Biochemist: A methionine sits on a helix in the middle of this site, with hydrophobic and charged neighbours. The target is a phytocyanin domain-containing protein from the Heliantheae alliance, and the binder is a 67-residue minibinder.

Target: MENIKMMNLLLVITMVVTSMEFHGTMAIDLSVGDSFGWNVPSNEIFYDVWAMIQEGGIYVNDVLVFNFATGVHNVAEVSLQAHDACDGSNPIKMYTSGPAHVSLNTAGIHYFISTIGSDCKSYMRMIVRVEKPPANNSSSTLLN

Starting design: QDDDEYIDILERLFEKIAKKVPDNNKEYLERLRELLERLRAYDKMGAEEEAEEVLEEIREVLREIFQ

Co-folded model of the target and the binder:
């Protein structure tokens, strides 16, 4: 029986489980598009895939950071219908200065576009599912 | 509700991905379709924890395709 191999496996499992809990309990900044930033993408799925592949998901109190130069692009939070139609005429909220820091205050599906020129029709748009933080009150009761 | 809307949104996204993914990634596309069917079933059952686990599996498959 190799106690060292069993101990290493348990340590790895414990570290993986612990790291999976951190994001949902601590708000983080998420740079939309990573180093590419908020620009006209080369394909229609770029931002939607970016949003989907964020480790552990995207949670209430996270901040989306849209990196663009003021005046070149913008960020409008819109309805699903407005997102699909690229209709920036009645946004829920508008951010015109870059970089835009967008706090995610409610769980559910959020929709973002750039309303500048043909940006949105060129797929500067993104659908984000914002999750509720895990209901983990057990860690706060360790001091009992 | 929101989860039904999101599953429809995911279905649209997976159709777009299928158009762009090479033939040697078709096994990932079949996996995504299976996961979407499971997600829809768990959503109808109200099985929230199971649905979240399926969503994480979807994220992992997408990371394999796009990493």
């Amino acid at each position: 029986m190799e106690n060292i191999k069993m101990m290493n496996l348990l340590l790895v499992i414990t570290m993986v489980v612990t790291s999976m809990e951190f994001h949902g309990t601590m708000a983080i900044d998420l740079s939309v598009g990573d180093s590419f930033g908020w620009n006209v993408p080369s394909n229609e799925i770029f931002y939607d895939v970016w949003a989907m592949i964020q480790e552990g998901g995207i949670y209430v109190n996270d901040v989306l950071v849209f990196n663009f130069a003021t005046g070149v692009h913008n960020v409008a939070e819109v309805s699903l219908q407005a997102h699909d139609a690229c209709d920036g005429s009645n946004p829920i909220k508008m951010y015109t200065s870059g970089p835009a820091h967008v706090s995610l205050n409610t769980a559910g599906i959020h929709y973002f576009i750039s309303t500048i020129g043909s940006d949105c029709k060129s797929y500067m748009r993104m659908i984000v599912r914002v999750e509720k933080p895990p209901a983990n009150n057990s860690s706060s009761t360790l001091l009992n | 509700q929101d989860d039904d809307e999101y599953i429809d949104i995911l279905e649209r996204l997976f159709e777009k991905i299928a158009k762009k993914v090479p033939d040697n990634n078709k096994e990932y596309l079949e996996r995504l379709r299976e996961l979407l069917e499971r997600l829809r079933a768990y959503d109808k059952m109200g099985a929230e924890e199971e649905a979240e686990e399926v969503l994480e599996e979807i994220r992992e498959v997408l990371r394999e395709i796009f990493q």

How do they meet?

Structural biologist: Every structure and outcome here is predicted, not measured. The binder's first and third helices flank that methionine, target M52, and cover helical I45 and V49, strand residues I109, Y111, I127 and R129, and nearby loops. Substitutions are always in the binder, and the partners they touch belong to the target. Each trial is compared with the working design, the best so far.

Biochemist: The first trial is Y6H/R12F, in helix 1. Y6 rests against target M52, I109 and R129, and R12 forms a salt bridge with D84. Would this variant be preferred?

Structural biologist: No, the working design is predicted to bind far better. The variant cannot be placed reliably. A smaller, more polar ring and a lost charge pair could each contribute.

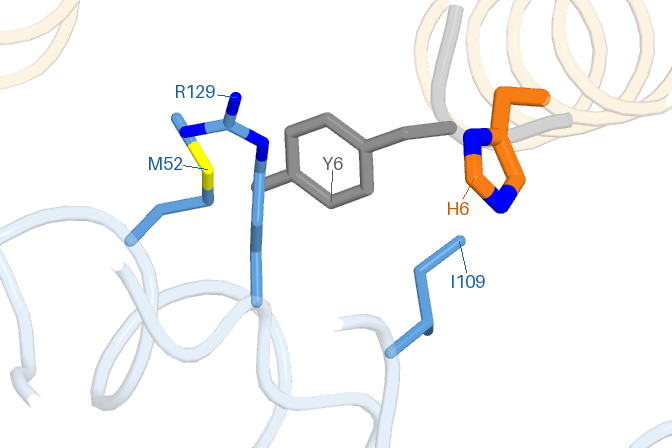
Y6H, laid onto the earlier pose, near M52, I109 and R129, with the old side chain gray, the new one orange and target residues blue. Here and below, any dashes link polar atoms that lie close in one sampled model; the description keeps to bonds found in a majority of the models.

Biochemist: In Y6F/I9M/R63K, I9 also changes; it touches target I109, Y111 and I127. R63, in helix 3, contacts I53 and hydrogen-bonds to its backbone. How does this bind?

Structural biologist: Much more weakly, by prediction. F6 keeps the tyrosine's partners, but M9 retains only I127. K63 trades the backbone bond for a salt bridge with E55, and R12 loses D84. Flexible methionine may fill the strand surface less well than branched isoleucine.

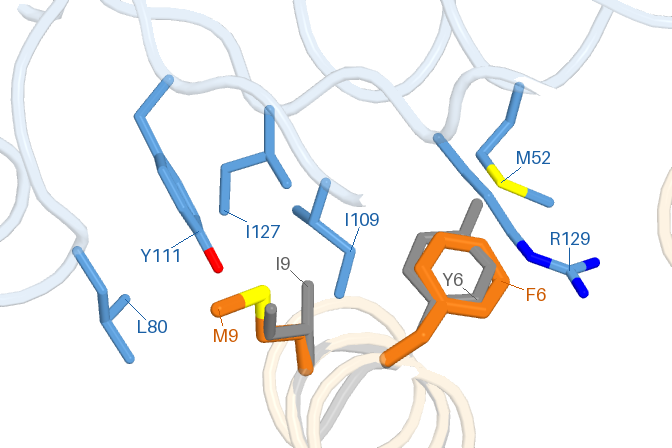
Y6F and I9M with M52, I109, Y111, I127 and R129.

Biochemist: Y6A/K20S shortens both the ring beside target M52 and a lysine touching N43 and I45. Does it compromise recognition?

Structural biologist: Yes, predicted recognition suffers badly, and no dependable pose emerges. Alanine probably leaves a gap where the ring lies, though serine may share the blame.

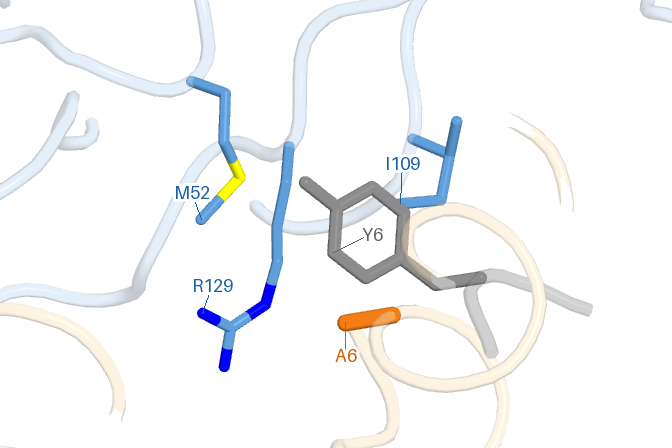
Y6A near M52, I109 and R129.

Biochemist: Next is E5Q/I9E/E52K. E5 and I9 both touch target I109, while binder E52, in helix 3, pairs with R129 and lies near E131. Is the target held more firmly?

Structural biologist: No, far less firmly in the model. Q5 adds L80 and a hydrogen bond to Y111, but E9 loses I109 and Y111 and puts negative charge near D84. K52 has no stable partner. An acid on this hydrophobic patch is plausibly costly, as is losing the salt bridge.

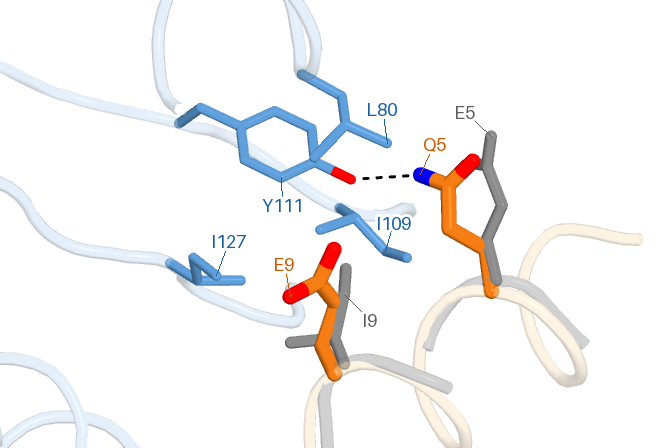
I9E and E5Q with L80, I109, Y111 and I127.

Biochemist: Would L13M/R59A/R63Q be favored? L13 lies against target I45 and D48, R59 touches M52 and pairs with E131, and R63 holds I53.

Structural biologist: No, the working design is expected to bind far better. The variant's position is uncertain. Alanine cannot reproduce the arginine's reach or charge, but the three effects cannot be separated.

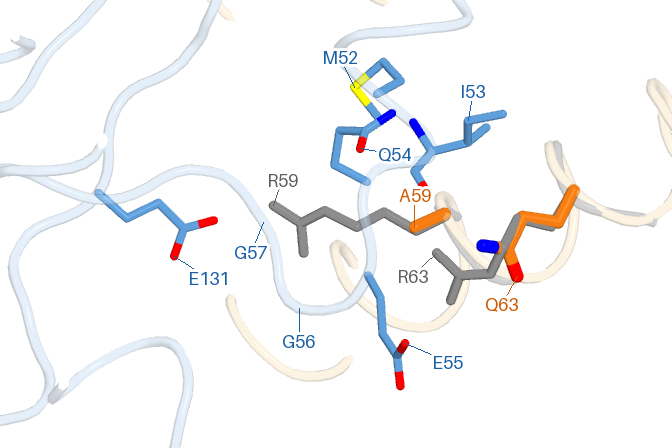
R59A and R63Q, laid onto the earlier pose, near M52, I53, E55 and E131.

Biochemist: How does K16Y/E52D compare? K16 leans on target E44 and I45, and binder E52 pairs with R129.

Structural biologist: Its predicted binding is much weaker. Y16 keeps both neighbours, but D52 makes no lasting contact. L13 shifts from D48 to M52, and K20 leaves N43 and I45. The bulky ring may disturb how helix 1 sits.

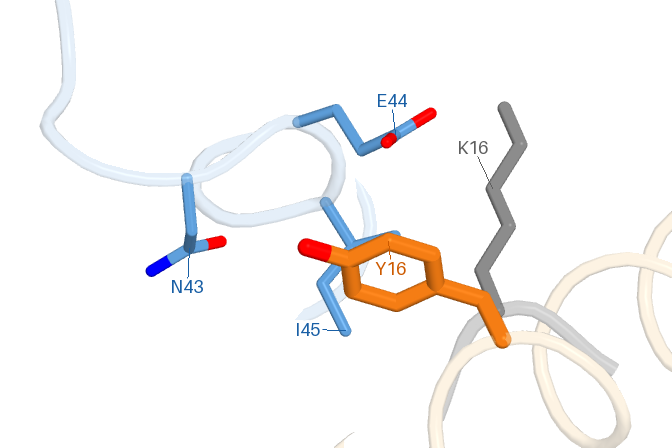
K16Y with N43, E44 and I45.

Biochemist: Y6I/R12Y replaces the ring over target M52 and I109, and the arginine paired with D84. Is recognition compromised?

Structural biologist: Yes, severely in the prediction, with no trustworthy pose. Hydrophobicity alone may not replace a broad ring at position 6, and tyrosine cannot supply the charge at 12.

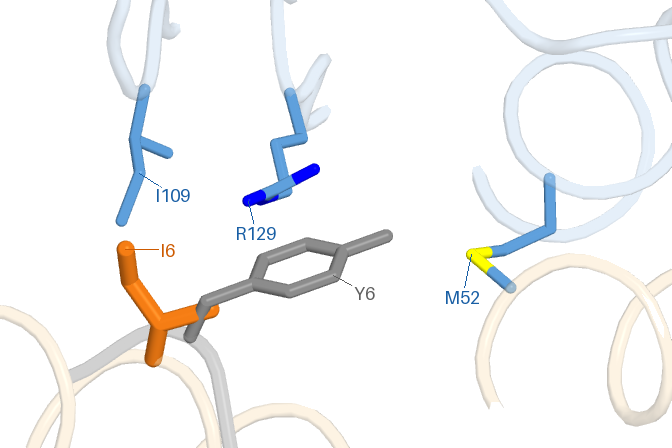
Y6I, laid onto the earlier pose, near M52, I109 and R129.

Biochemist: Take R12Q/L13F/F66G. R12 pairs with target D84, L13 touches I45 and D48, and F66, in helix 3, covers I45 and V49. Is the grip firmer?

Structural biologist: No, the computed grip is far looser, and the binder finds no clear placement. Glycine removes a hydrophobic side chain and tends to weaken helices, while F13 may crowd the interface and Q12 lacks charge.

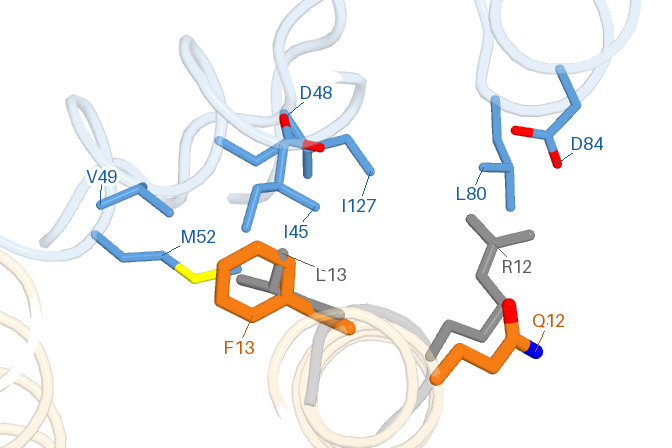
L13F and R12Q near I45, D48, M52 and D84.

Biochemist: Would I9M/I17F/K20T be preferred? I9 covers the target's strands, I17 in helix 1 only grazes I45 and V49, and K20 touches N43 and I45.

Structural biologist: No, the prediction strongly favors the working design. F17 reaches I45, but T20 loses contact and M9 again keeps only I127. Y6 and R59 leave M52, and R12 leaves D84. The repeated losses with M9 suggest a poor fit there.

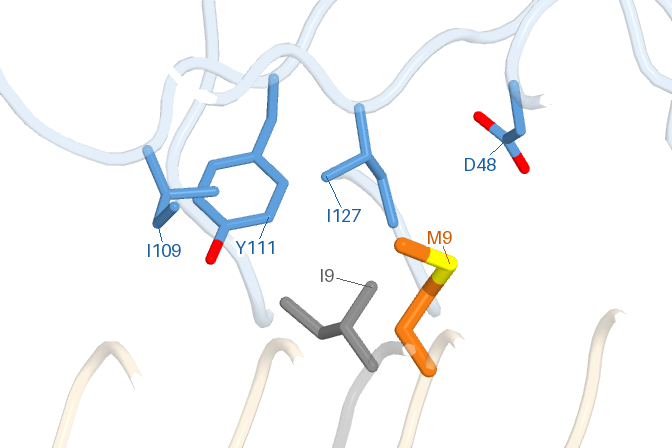
I9M with D48, I109, Y111 and I127.

Biochemist: How does L13M/I17Y/E52R bind? It changes L13 beside target I45 and D48, the marginal I17, and the acid paired with R129.

Structural biologist: Far more weakly, as modelled. M13 keeps its partners and Y17 touches I45, but R52 has no steady partner and Y6 loses M52. K20 exchanges N43 and I45 for a salt bridge with E44. A positive charge probably suits the neighbourhood of R129 poorly.

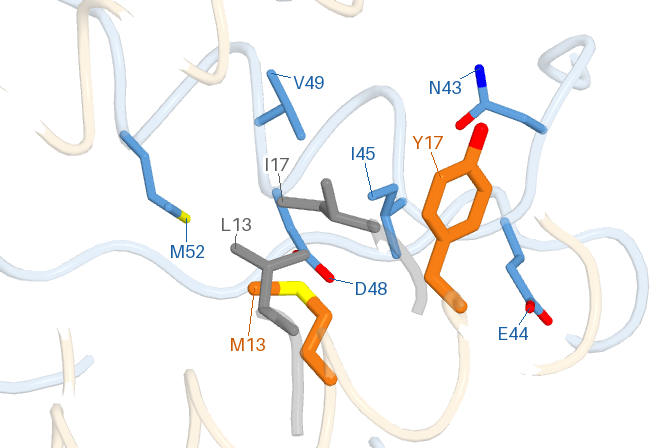
L13M and I17Y with I45, D48, V49 and M52.

Biochemist: Does D3L/L13S harm recognition? D3, early in helix 1, pairs with target R129, and L13 covers I45 and D48.

Structural biologist: Yes, the predicted harm is large, and the pose is unresolved. Small, polar serine would cover I45 poorly, though the salt bridge from position 3 is also removed.

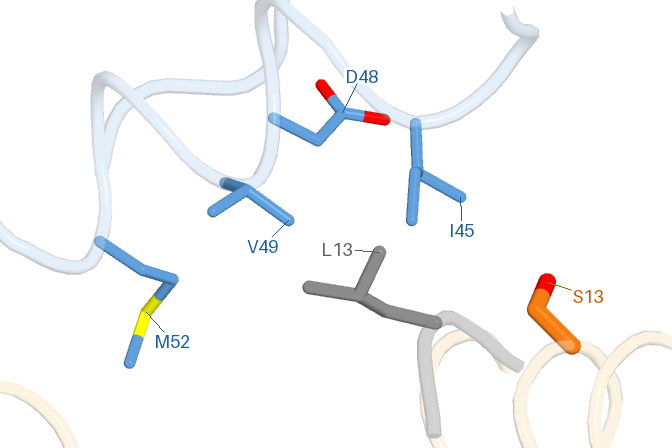
L13S, laid onto the earlier pose, near I45, D48, V49 and M52.

Biochemist: Now Y6F/L55I. Y6 touches target M52, I109 and R129, while L55, in helix 3, just brushes R129. Is the target bound more firmly?

Structural biologist: Yes, more firmly by prediction, and this becomes the working design. Both new residues keep the old contacts, so those don't explain the gain. Dropping the hydroxyl may suit the hydrophobic surface, or I55 may help. The earlier loss with F6 more likely reflects its companions.

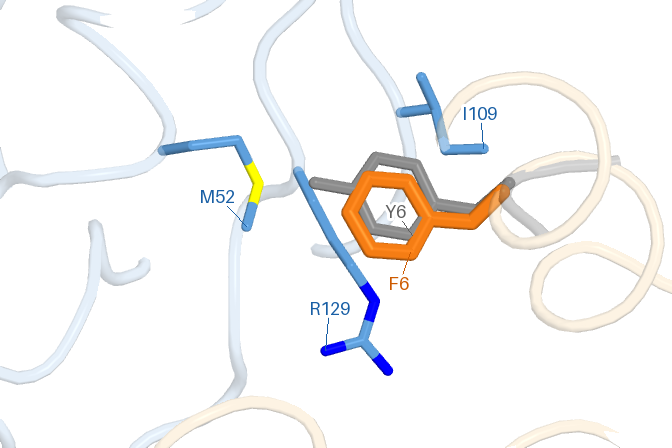
Y6F with M52, I109 and R129.

Biochemist: Would D3K/I17V be preferred to that? D3 pairs with target R129, and I17 lightly touches I45 and V49.

Structural biologist: No, neither is predicted to bind better, so the working design stays. K3 puts like charge near R129, V17 only skims I45, and R59 loses G57. The salt bridge near the chain's start appears dispensable.

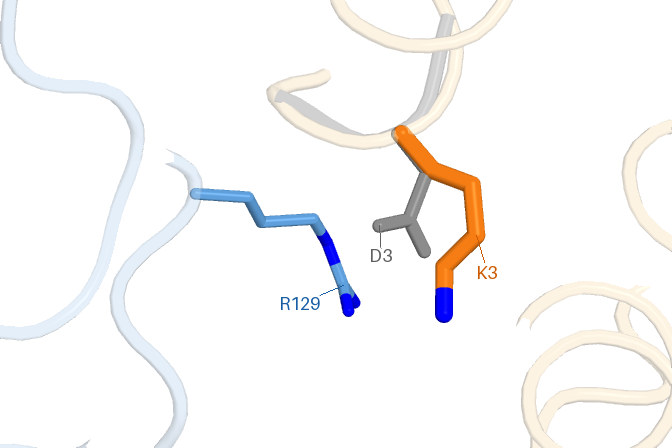
D3K with R129.

Biochemist: How about K16D/E56D/R59K? K16 touches target E44 and I45, and E56 in helix 3 grazes G56. R59 now contacts M52 and G57, hydrogen-bonds to the M52 backbone and pairs with E131.

Structural biologist: Modelled binding is much weaker. K59 keeps M52 and E131 but loses G57 and the backbone bond. D16 keeps only I45, D56 has no partner, and D3 loses R129, although K20 pairs with E44. Arginine's extra hydrogen-bond donors may matter, and aspartate may be unwelcome near E44.

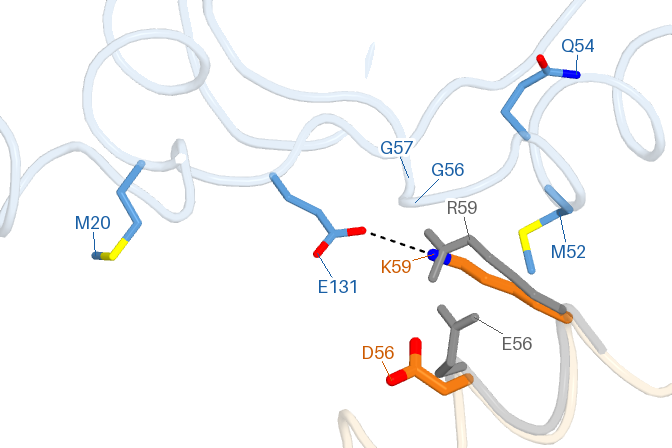
R59K and E56D with M52, G56, G57 and E131.

Biochemist: Does Q1S/K20E/R63Q compromise recognition? Q1, at the binder's tip, has no stable contact, K20 touches target N43, E44 and I45, and R63 bonds to the I53 backbone.

Structural biologist: No, predicted recognition improves, and all three carry forward. Q63 keeps I53 and its backbone bond and adds a hydrogen bond to E55. S1 stays free, E20 retains I45 despite like charge near E44, and I17 settles against V49, while R59 loses G57. Glutamine's bonding is a plausible contributor, but it isn't isolated, and it did not rescue L13M/R59A.

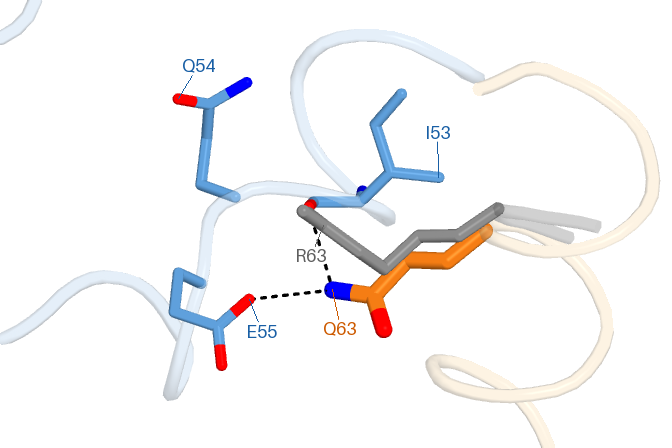
R63Q with I53, Q54 and E55.

Biochemist: With I9V/E52V/F66V, valines replace I9 on the target's strands, the acid paired with R129, and the ring over I45 and V49. Is the hold firmer?

Structural biologist: No, the predicted hold is far weaker. V9 keeps only I127, V52 loses its partner, and V66 scarcely reaches V49 and I53. R59 loses E131, and Q67 leaves I53. Valine seems too short for either hydrophobic patch.

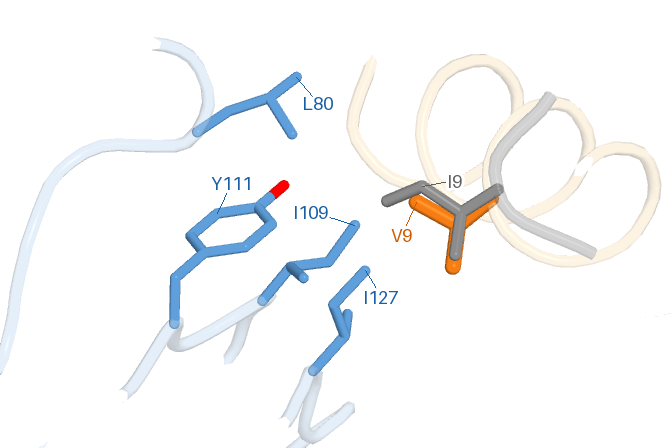
I9V with L80, I109, Y111 and I127.

Biochemist: Would I17D/F66Y be favored? Both old residues now rest against target I45 and V49.

Structural biologist: No, the working design is computed to bind far better. Y66 keeps both partners, but D17 keeps only I45. I9 loses I109, and K16 and E20 lose I45. Charge against this hydrophobic patch is the likelier problem, though the added hydroxyl could contribute.

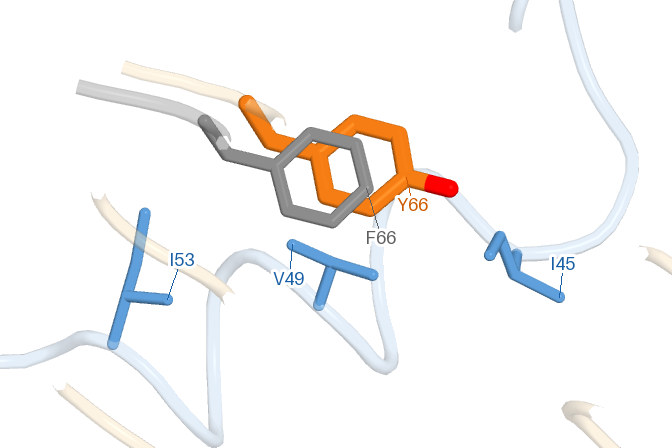
F66Y with I45, V49 and I53.

Biochemist: How does E15R/E52D bind? E15, in helix 1, has no regular partner, and binder E52 pairs with target R129 near E131.

Structural biologist: About as well as the working design, by prediction, so neither substitution is kept. R15 stays free, and D52 pairs with R129 without the close approach to E131. Either acid can apparently serve, which casts suspicion on K16Y in the earlier pairing.

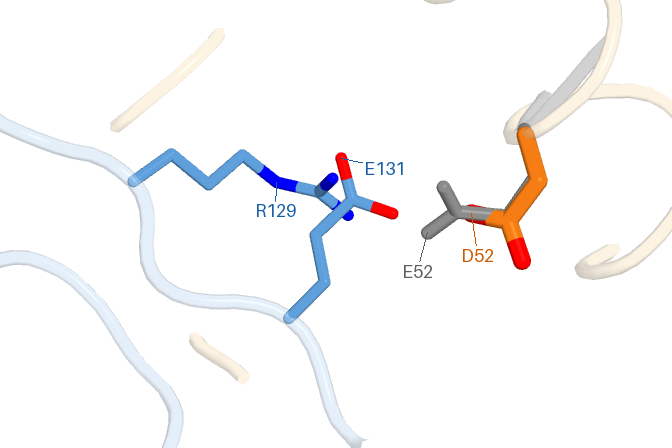
E52D with R129 and E131.

Biochemist: Which design is best overall?

Structural biologist: The one carrying Q1S/Y6F/K20E/L55I/R63Q. It is predicted to bind far better than the start, with a confidently modelled interface.

Final design: SDDDEFIDILERLFEKIAKEVPDNNKEYLERLRELLERLRAYDKMGAEEEAEEVIEEIREVLQEIFQ

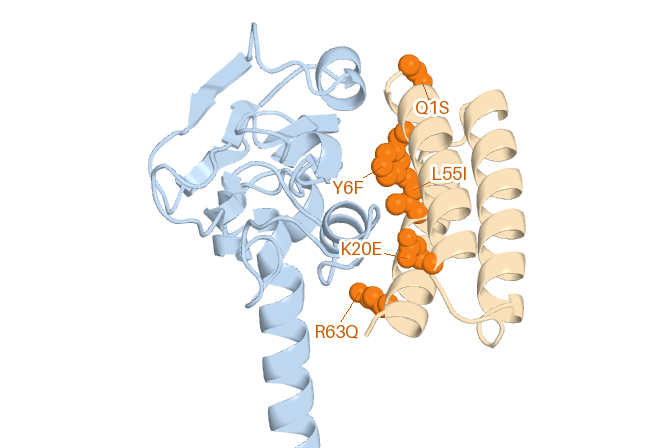
The final complex, target pale blue and binder pale orange, with side chains that differ from the start as orange spheres.

Biochemist: What does this target want from a binder?

Structural biologist: The predictions favor a hydrophobic centre with polar edges, though substitutions come in groups, so individual roles are inferred. Binder F6 supplies a ring against target M52 and I109, with L10 and L62 also on M52. I9 covers the strands, while L13, a modest aliphatic residue at 17 and F66 cover the helix around I45.

At the edges, they favor R12 toward target D84, K16 beside E44, an acid at binder position 52 toward R129, R59 toward E131 and the M52 backbone, and Q63 toward I53 and E55. Binder positions 3 and 15 appear tolerant. The predictions disfavor losing the rings at 6 or 66, replacing I9 or L13, putting acids at 9 or 17, and placing positive charge at binder position 52.